Engineer: The target is a peptidase A2 domain-containing protein from Bacillales: MNVVDKMEKFDFATLEMNDEQKDFVSALKLITEGEECLAVEILKDLYCDSHDHSLRSGCAKILFELFFTKSEWKQLELLGLLDDQNIDQSNRLIARACSKSEQTLFSFLNDEICIPMTLSISGSPTIEVMINGSKKSFWLDTGAGMTVISNALVSDCNINIAKEEEIEAGNSTNQNFSADLAIIDSIVIQGLTIVNQPTLVLANDLLMIQNPKTEEIMKVDGIIGWDIIQHVFLEIDYGRKQVIIQKPQQKDNVGNNLFFCGYPILKVKGQNQVPLYFGLDTGANKTHFGQPLLSKIDDLKIVKIMILSGGFGDVKERELDSIERLIVYLNENQSISLHNVREMLTDLATFFKLDGVFGSDIAKNGRLVIDYTNRKFELVFN

The starting design is a 63-residue minibinder: MRIFTPIVVIELLEGSDIERMKEIKEEILEYAKKNGLSIEVAFYKVREEKKKEGLSFKIFLEK

A model of the two together, with the target as the first chain:
């Protein structure tokens, strides 16, 4: 029995486990409860002391995901994780370059920031920010592990690039693209200032798409990812077409349905109170399911569909599963009902194997609220 | 690391098999190349031609 494989599937049963395996399960359970600081102490001890190579590899992957998202680059270096071959080379290269930089700092001049939001032609929330004094257009994307900018933004804003060979980023059709690394001196969103922000730099055509019918070009200058979003209170109001950003405040006992391990993850329920784990991707307009879901819920009506998927000079044919109707419960009083939920095109390269990824279709014309400081997610309808 | 940029997804609604899908794929690629078009626009143009032949399918822009 491989405890790492069980934990990738959220299988917390400890029958026939030794003490180190039970500690690993306890640490991952703490992560799902939003107690990652406690989990990290257990995982560090296991990583440093265990003779079980599979367990050490699991600890390495999780520790890396937890420290990387928080920009705690020095911790990765101190633990030797930047040299651990179980960790993706591109991510190690990024972390090593960033470990030489000053810390990212957040400053709020206003209690609340309210800004206009538009939707891209693919449904991504888009806001205006100031980059080194220039107005730029950015998607808000909880599904992006790191904030990114275009090469054009680099030129316009005189940003210094750290050329790092072999850094790659991938998309949902499993295409890989080279990337550079940059540190942005100043990002300003009205009364919020972010300094020393690490970003990936992508080719311009990766941040644009032509409308198939009108042929009009839509492009953005960058993508604000989870590396920033986790540090603010965020509300996306799809009905009023606005975004509210507030300085986060610690609150007592507000519940915890949101955690992070390589991706922001929501704890929801299926039929018969079956626990389900869905990623949150505000950049996606549609919800898709992951293969683990099929073994957790009975009575799903599944059909095969044929698709062509394309972009960036390539087209691929695929045969996929589609769920005719999917109902999940955010809490006792709220359900999310979705139709024609397609299988994900590619796996997320995260430790946990998710039951799916929610897109903005769950919010309709309501408000999507993310308060990571309190591990809380809400959908509010009127 | 994954960064999910926009893609074009075309879903065939009825009766297609993998071989027909491969034929349509090649038509889209050739149409784009011949006319100097993006894949996104070529998808739409080929879809409109196939619609005249009685094929029904949807085009999505996804992220």
């Amino acid at each position: 029995m491989n405890v790492v494989d069980k934990m990738e599937k959220f299988d917390f049963a400890t029958l026939e486990m030794n003490d180190e395996q039970k500690d690993f399960v306890s640490a991952l359970k703490l992560i799902t409860e939003g107690e990652e600081c406690l989990a990290v102490e257990i995982l560090k001890d296991l990583y440093c002391d265990s003779h079980d190579h599979s367990l050490r590899s699991g600890c390495a992957k999780i520790l890396f995901e937890l420290f990387f998202t928080k920009s705690e680059w020095k911790q990765l270096e101190l633990l030797g994780l930047l040299d651990d071959q179980n960790i993706d080379q591109s991510n190690r290269l990024i972390a090593r370059a960033c470990s030489k930089s000053e810390q990212t700092l957040f400053s709020f001049l206003n209690d609340e920031i309210c800004i206009p939001m538009t939707l891209s032609i693919s449904g991504s929330p888009t806001i205006e920010v100031m980059i080194n004094g220039s107005k730029k257009s950015f998607w808000l994307d909880t599904g992006a592990g790191m904030t990114v900018i275009s090469n054009a933004l680099v030129s316009d804003c005189n940003i210094n690039i750290a050329k790092e060979e072999e850094i790659e980023a991938g998309n949902s059709t499993n295409q890989n693209f080279s990337a550079d690394l940059a540190i942005i001196d100043s990002i300003v969103i009205q009364g919020l200032t972010i300094v020393n922000q690490p970003t990936l730099v992508l080719a311009n055509d990766l941040l644009m798409i032509q409308n198939p019918k009108t042929e009009e070009i839509m492009k953005v200058d960058g993508i604000i990812g989870w590396d920033i979003i986790q540090h603010v209170f965020l509300e996306i109001d799809y009905g009023r077409k606005q975004v509210i950003i507030q300085k986060p405040q610690q609150k007592d006992n507000v519940g915890n349905n949101l955690f992070f391990c390589g991706y922001p993850i929501l704890k929801v329920k299926g039929q018969n109170q079956v626990p389900l784990y869905f990623g949150l991707d505000t950049g996606a307009n549609k919800t898709h399911f992951g293969q683990p879901l099929l073994s957790k819920i009975d009575d799903l009506k599944i059909v095969k569909i044929m698709i062509l998927s394309g972009g960036f000079g390539d087209v691929k044919e695929r045969e996929l599963d589609s769920i005719e109707r999917l109902i999940v419960y955010l809490n006792e009083n709220q359900s999310i009902s979705l139709h024609n939920v397609r299988e994900m095109l590619t796996d997320l390269a995260t430790f946990f194997k998710l039951d799916g990824v929610f897109g903005s279709d769950i919010a309709k014309n309501g408000r999507l609220v993310i308060d990571y400081t309190n591990r809380k997610f809400e959908l509010v309808f009127n | 690391m994954r960064i999910f940029t926009p893609i074009v997804v075309i879903e065939l609604l009825e009766g297609s098999d993998i071989e027909r899908m491969k034929e349509i794929k090649e038509e889209i690629l050739e149409y784009a190349k011949k006319n100097g078009l993006s894949i996104e626009v070529a998808f739409y143009k080929v879809r409109e031609e196939k619609k005249k032949e009685g094929l029904s399918f949807k085009i999505f822009l996804e992220k």

Where does it sit?

Analyst: The binder's opening loop lies against target V148 and G170, and its first strand pairs with the target backbone at M306, L308 and G310. Its helices cover target L308, V315 and I209 to E215, and its tail reaches D141. Here, numbers up to 63 are binder residues and higher ones are the target's. All structures and binding effects come from prediction, not laboratory measurement.

Engineer: Take the starting design as the reference, replaced whenever a candidate improves on it. Which binds more tightly, the E40R candidate or the reference?

Analyst: The reference, by prediction. E40, in the second helix, rests against target I209 and P212. Arginine leaves both for F312 and a hydrogen bond to the M208 backbone, while binder I39 and F43 lose G310. The new contacts apparently don't repay the old.

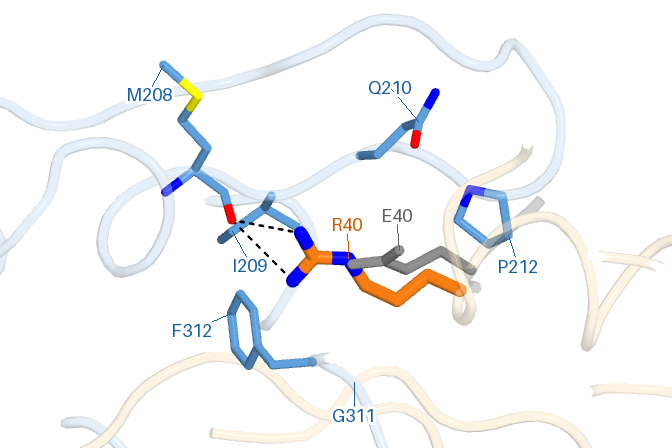
E40R near target M208, I209, P212 and F312, with the old side chain gray, the new one orange and target residues blue. The close-ups each come from a single predicted structure, whose polar contacts are dashed; the text counts only contacts that most of the models share.

Engineer: Does binding survive L37K with K63R intact?

Analyst: Yes, and it is predicted to improve. Loop residue L37 has no steady contact, whereas lysine takes over binder K45's salt bridge to target E215. At the tail, arginine gives up W139 but keeps the D141 bridge, adds D281 and hydrogen-bonds to the G283 backbone. Its broad charged group plausibly suits the paired aspartates, though neither substitution is isolated. Both enter the reference.

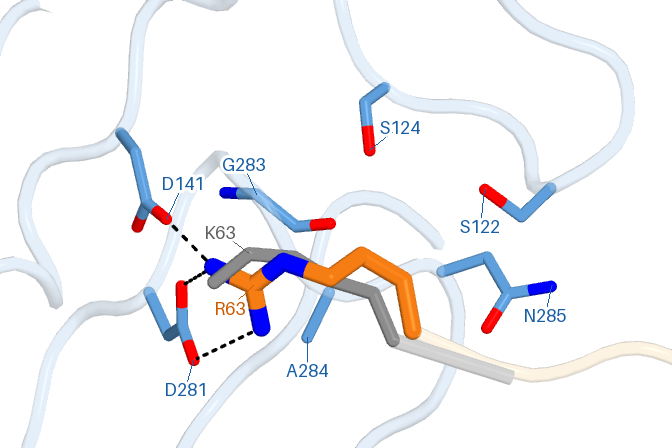
K63R among target D141, D281, G283 and N285.

Engineer: Does the F60Y candidate bind more tightly than that?

Analyst: Yes, far more tightly in the model, so Y60 is kept. In the second strand, phenylalanine leans on target K286, while tyrosine only grazes R342. Elsewhere, binder P6 gains S122 and L12 gains side-chain contact with M306, but other contacts go. These changes don't explain so large a gain.

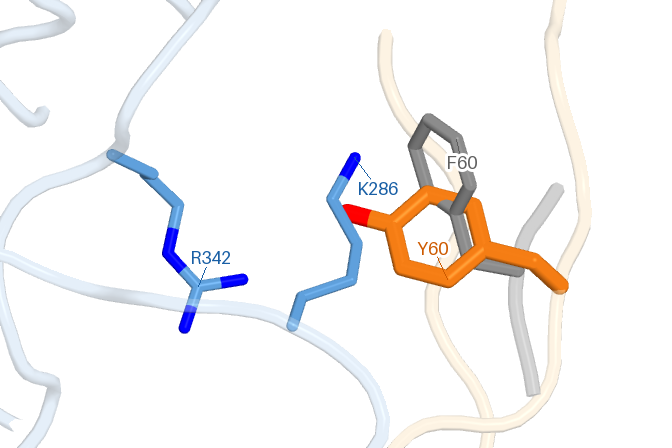
F60Y beside target K286 and R342.

Engineer: What's the effect of F4I with F43N?

Analyst: Negative, and strongly so in the prediction. Loop residue F4 normally touches target N171, S172, T346 and L348, and helical F43 covers L308 to G310 and V315. With both rings gone, the binder cannot be placed reliably, so there are no new contacts to read or to assign blame from.

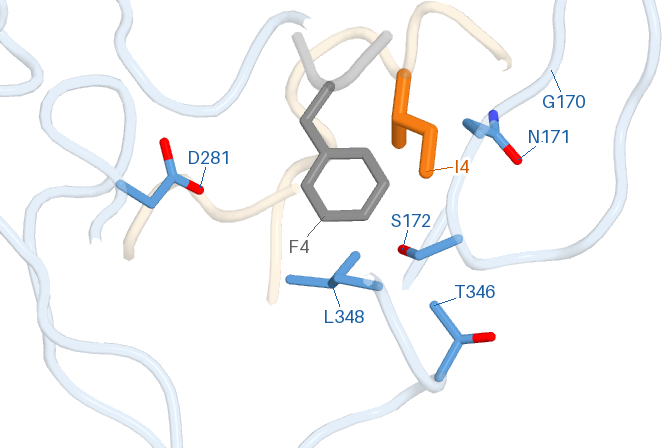
F4I with target N171, S172, T346 and L348.

Engineer: Between the reference and a candidate with R2V, E11F and V41Q, which binds more tightly?

Analyst: The reference is expected to, by a wide margin. R2 lies along target T346 to L348 and hydrogen-bonds to the D347 backbone; valine merely brushes N91 and G170. Position 11 moves from I307 to P212 and G310, suggesting the strand has slipped. Q41 hydrogen-bonds to E215 but loses valine's Q210 contact. The binder shifts overall, and M1 loses its backbone bond to G170.

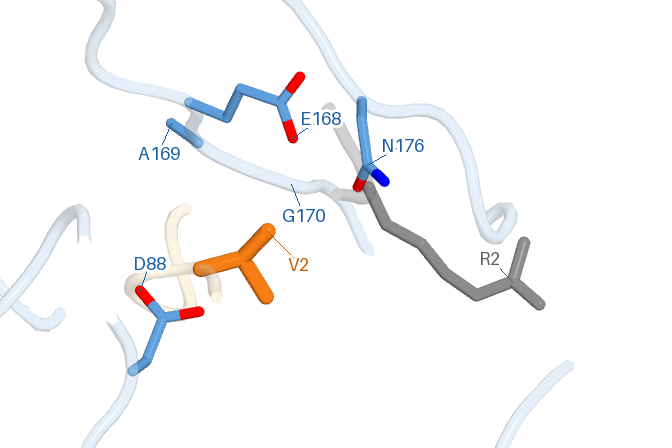
R2V near target D88, A169 and G170, with the old binder laid onto the new pose.

Engineer: Does binding come through P6D intact?

Analyst: No, the model has it weakening. Proline, just before the first strand, nestles against target S122, W139 and I209. Aspartate hydrogen-bonds to S122 and keeps I209 but loses W139, and binder I3 loses L200. In this candidate, the hydrogen bond may not cover the lost nonpolar contact.

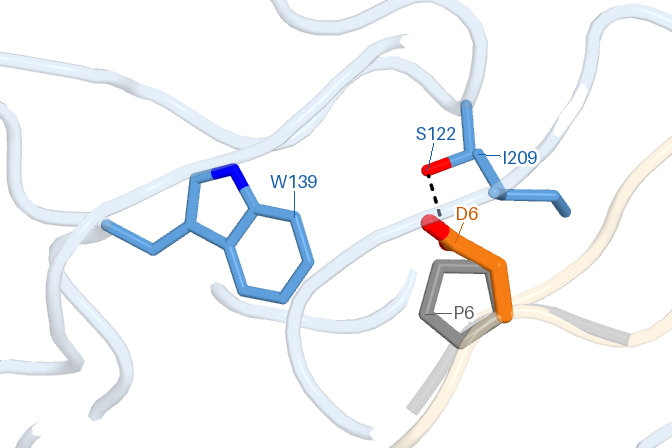
P6D beside target S122, W139 and I209.

Engineer: Do I3V and L61Y together tighten binding?

Analyst: No; predicted binding is much weaker. V3 keeps target V148 and the G170 backbone bond, but trades L200 for A169 and L202. Y61, in the second strand, retains leucine's partners, including I121, I209 and P212. Binder F4 loses L348 and P6 loses S122, so the opening loop may sit less well, but the cause isn't isolated.

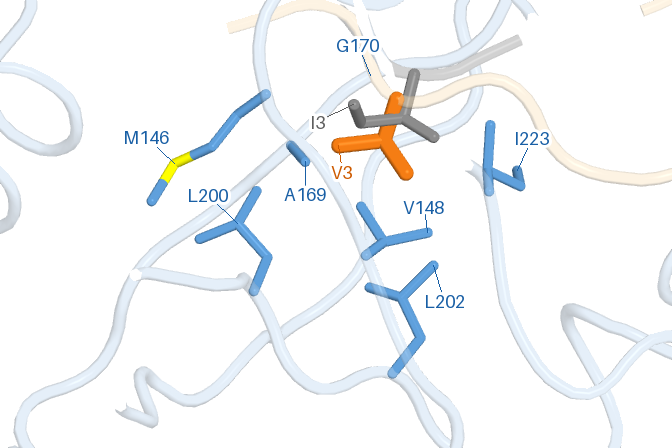
I3V among target V148, A169, L200 and L202.

Engineer: What's the effect of Y44I?

Analyst: Negative, as computed. In the second helix, tyrosine spans target P212 and K213, while isoleucine reaches only P212. Binder V8 also loses side-chain contact with G310. A branched side chain may fit awkwardly here.

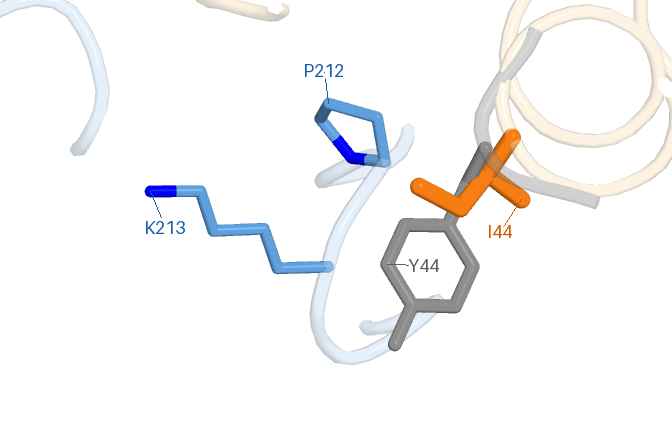
Y44I beside target P212 and K213.

Engineer: Which binds more tightly, I3V with V8F or the reference?

Analyst: The model strongly favors the reference. F8 keeps the strand's backbone bond to target G310 and adds G311. V3 loses both V148 and L200 for A169 and L202, and binder F4 leaves N171 and S172. Both I3V candidates fare badly, which hints that isoleucine's extra carbon matters, though each carries another substitution.

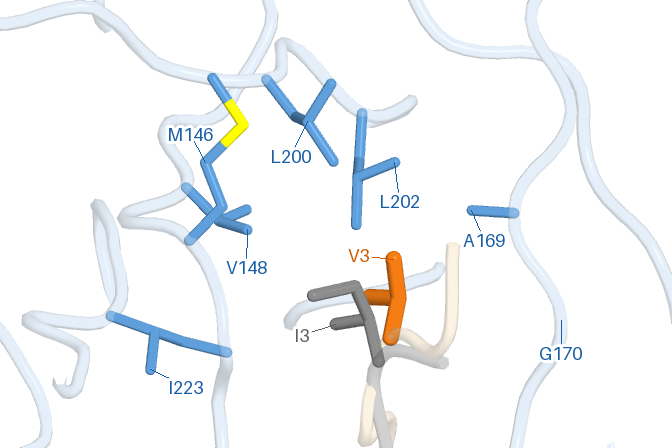
I3V with target V148, A169, G170, L200 and L202.

Engineer: Does binding survive I18K intact?

Analyst: No, it is expected to weaken. I18, in the first helix, sits against target M306 and E317. Lysine only skims M306 and E319, forming no salt bridge despite the nearby acids, and binder K25 loses its bridge to E317. Nonpolar contact seems more useful here than added charge.

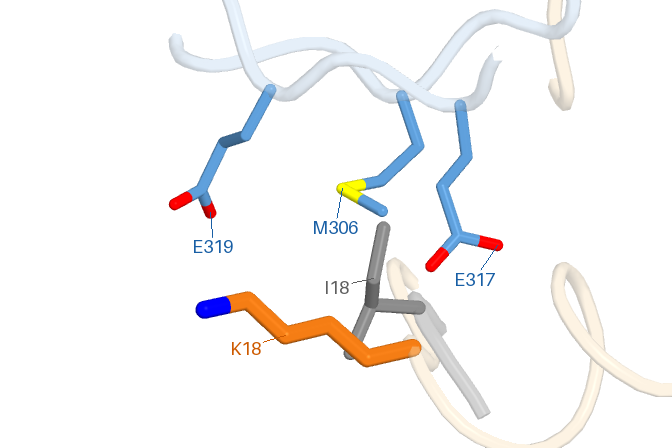
I18K near target M306, E317 and E319.

Engineer: Does the candidate with I18W and F43N bind more tightly?

Analyst: No; modelled binding is far weaker. Tryptophan keeps target M306 and E317, but N43 holds no lasting contact where phenylalanine covers L308 to G310 and V315. A small polar residue on that largely nonpolar surface is the likelier problem, although tryptophan's bulk may contribute.

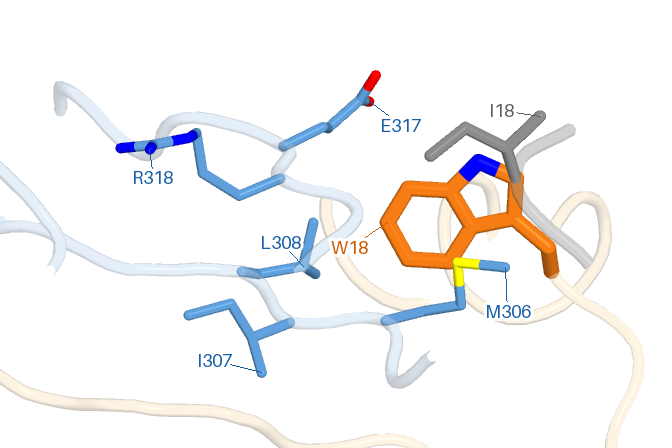
I18W against target M306, L308 and E317.

Engineer: What do F43Y and K45R do?

Analyst: Harm, with a large predicted loss. R45 turns lysine's glancing contact with target E215 into a salt bridge. Y43 keeps L308 and V315 but loses S309 and G310, and the binder's first strand loses side-chain contacts with G310 and M306. The added hydroxyl may disturb this junction, but it isn't tested alone.

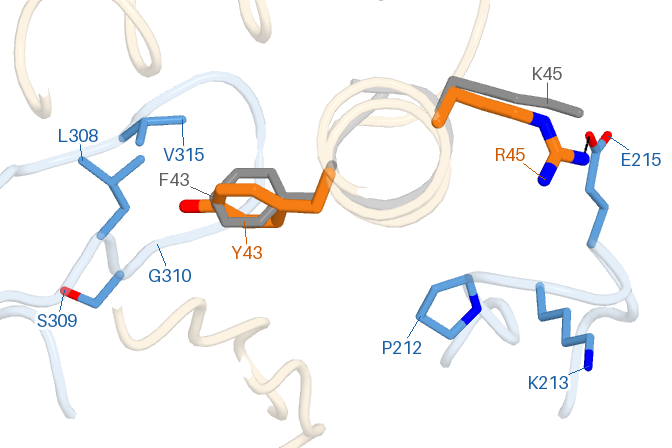
F43Y and K45R with target E215, L308, G310 and V315.

Engineer: Compare E11L, L29E and E40W with the reference: which binds more tightly?

Analyst: The reference, by far, according to the model. L11 leaves target I307 and only grazes L308 to G310. E29 still meets V315, putting charge against a nonpolar residue. W40 gives up P212 and spreads across I209, Q210, G311 and F312. The binder moves and M1 loses G170, so tryptophan's extra contacts may come at the expense of overall fit.

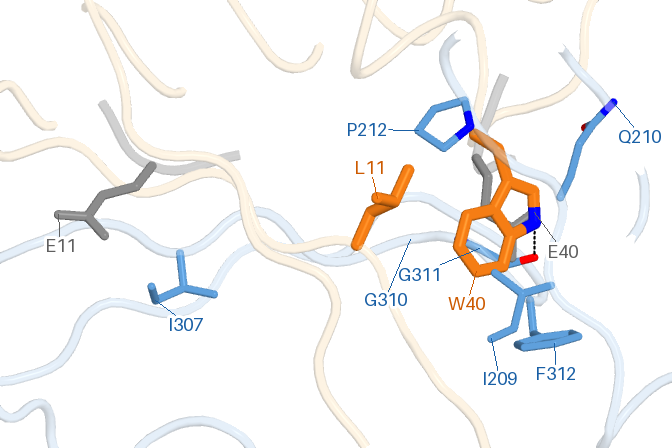
E40W and E11L with target I209, P212, I307, G311 and F312.

Engineer: Does binding survive Y44G intact?

Analyst: Yes, it is predicted to be about the same, and the reference stays. Glycine loses target K213 and scarcely meets P212, but binder V8 picks up P212 and K45 bridges to E215. Neighbors may compensate. The ring looks dispensable, so isoleucine's penalty is unlikely to come simply from losing K213.

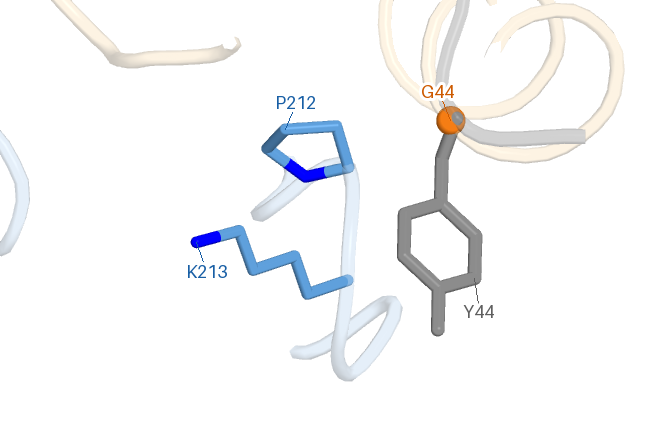
Y44G beside target P212 and K213.

Engineer: Does M1I with F43Y bind more tightly than the reference?

Analyst: No; computed binding is much weaker. I1 keeps target F68 and the G170 bond but exchanges M146 for N91 and G145, while binder R2 loses its D347 bond. Y43 now hydrogen-bonds to the backbone from L308 to G310, yet the candidate fares poorly, like the other F43Y combination. That casts suspicion on tyrosine without isolating it.

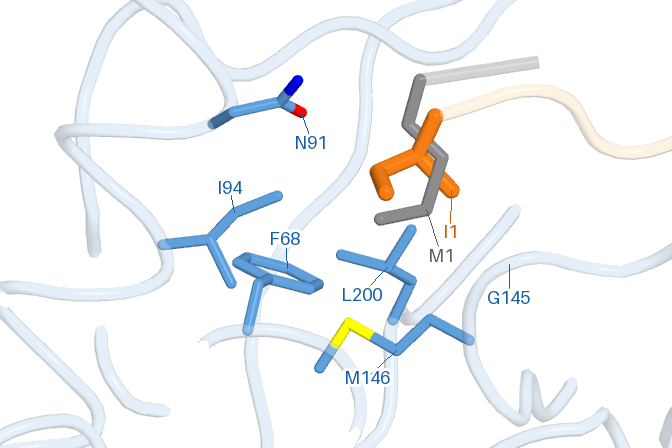
M1I among target F68, N91, G145 and M146.

Engineer: What's the effect of P6D, F43M and L61I together?

Analyst: Positive, in the prediction, and all three are kept. D6 hydrogen-bonds to target S122, this time retaining W139 as well as I209. M43 stays on L308 and G310 but loses S309 and V315. I61 keeps I121 and P212 while releasing S122, I209 and N285, perhaps leaving room for aspartate. Binder T5 gains a hydrogen bond to the L206 backbone. Since P6D alone is unfavorable, its companions evidently matter, though their shares are unknown.

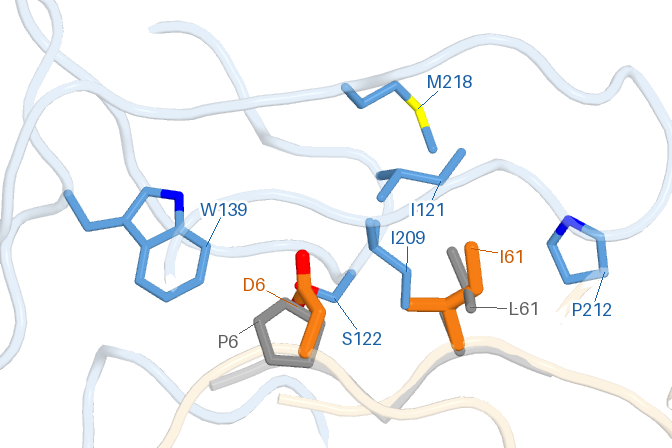
L61I and P6D with target I121, S122, W139, I209 and P212.

Engineer: Which design is best overall?

Analyst: That one, which is predicted to bind far better than the start, with a confidently modelled interface. It carries P6D, L37K, F43M, F60Y, L61I and K63R: MRIFTDIVVIELLEGSDIERMKEIKEEILEYAKKNGKSIEVAMYKVREEKKKEGLSFKIYIER

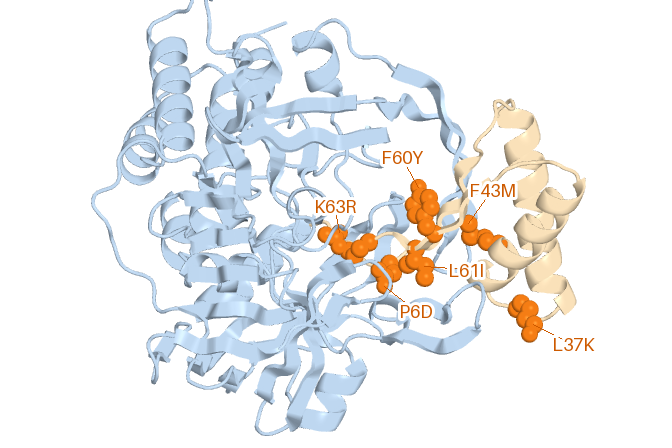
The final complex, with the target pale blue, the binder pale orange and side chains changed from the start as orange spheres.

Engineer: What does this target want from a binder?

Analyst: The predictions favor keeping the backbone bonds from binder positions 1 and 3 to target G170, and from 8, 10 and 12 to G310, L308 and M306. Around these, they favor keeping M1, R2, I3 and F4 in the opening loop, isoleucine at 18 against M306, and nonpolar methionine or phenylalanine at 43 over L308 and G310.

Positive charge appears welcome at 37 and 63, facing target E215 and the D141 and D281 pair. Tyrosine at 60 gives the largest predicted gain, though the reason is unclear. Aspartate at 6 is favored only alongside M43 and I61, and position 44 tolerates glycine.

The predictions argue against arginine at 40, lysine at 18 and isoleucine at 44. Less certainly, because they occur only in combinations, they disfavor valine at 3, asparagine or tyrosine at 43, and substitutions that pull the first strand from its partners.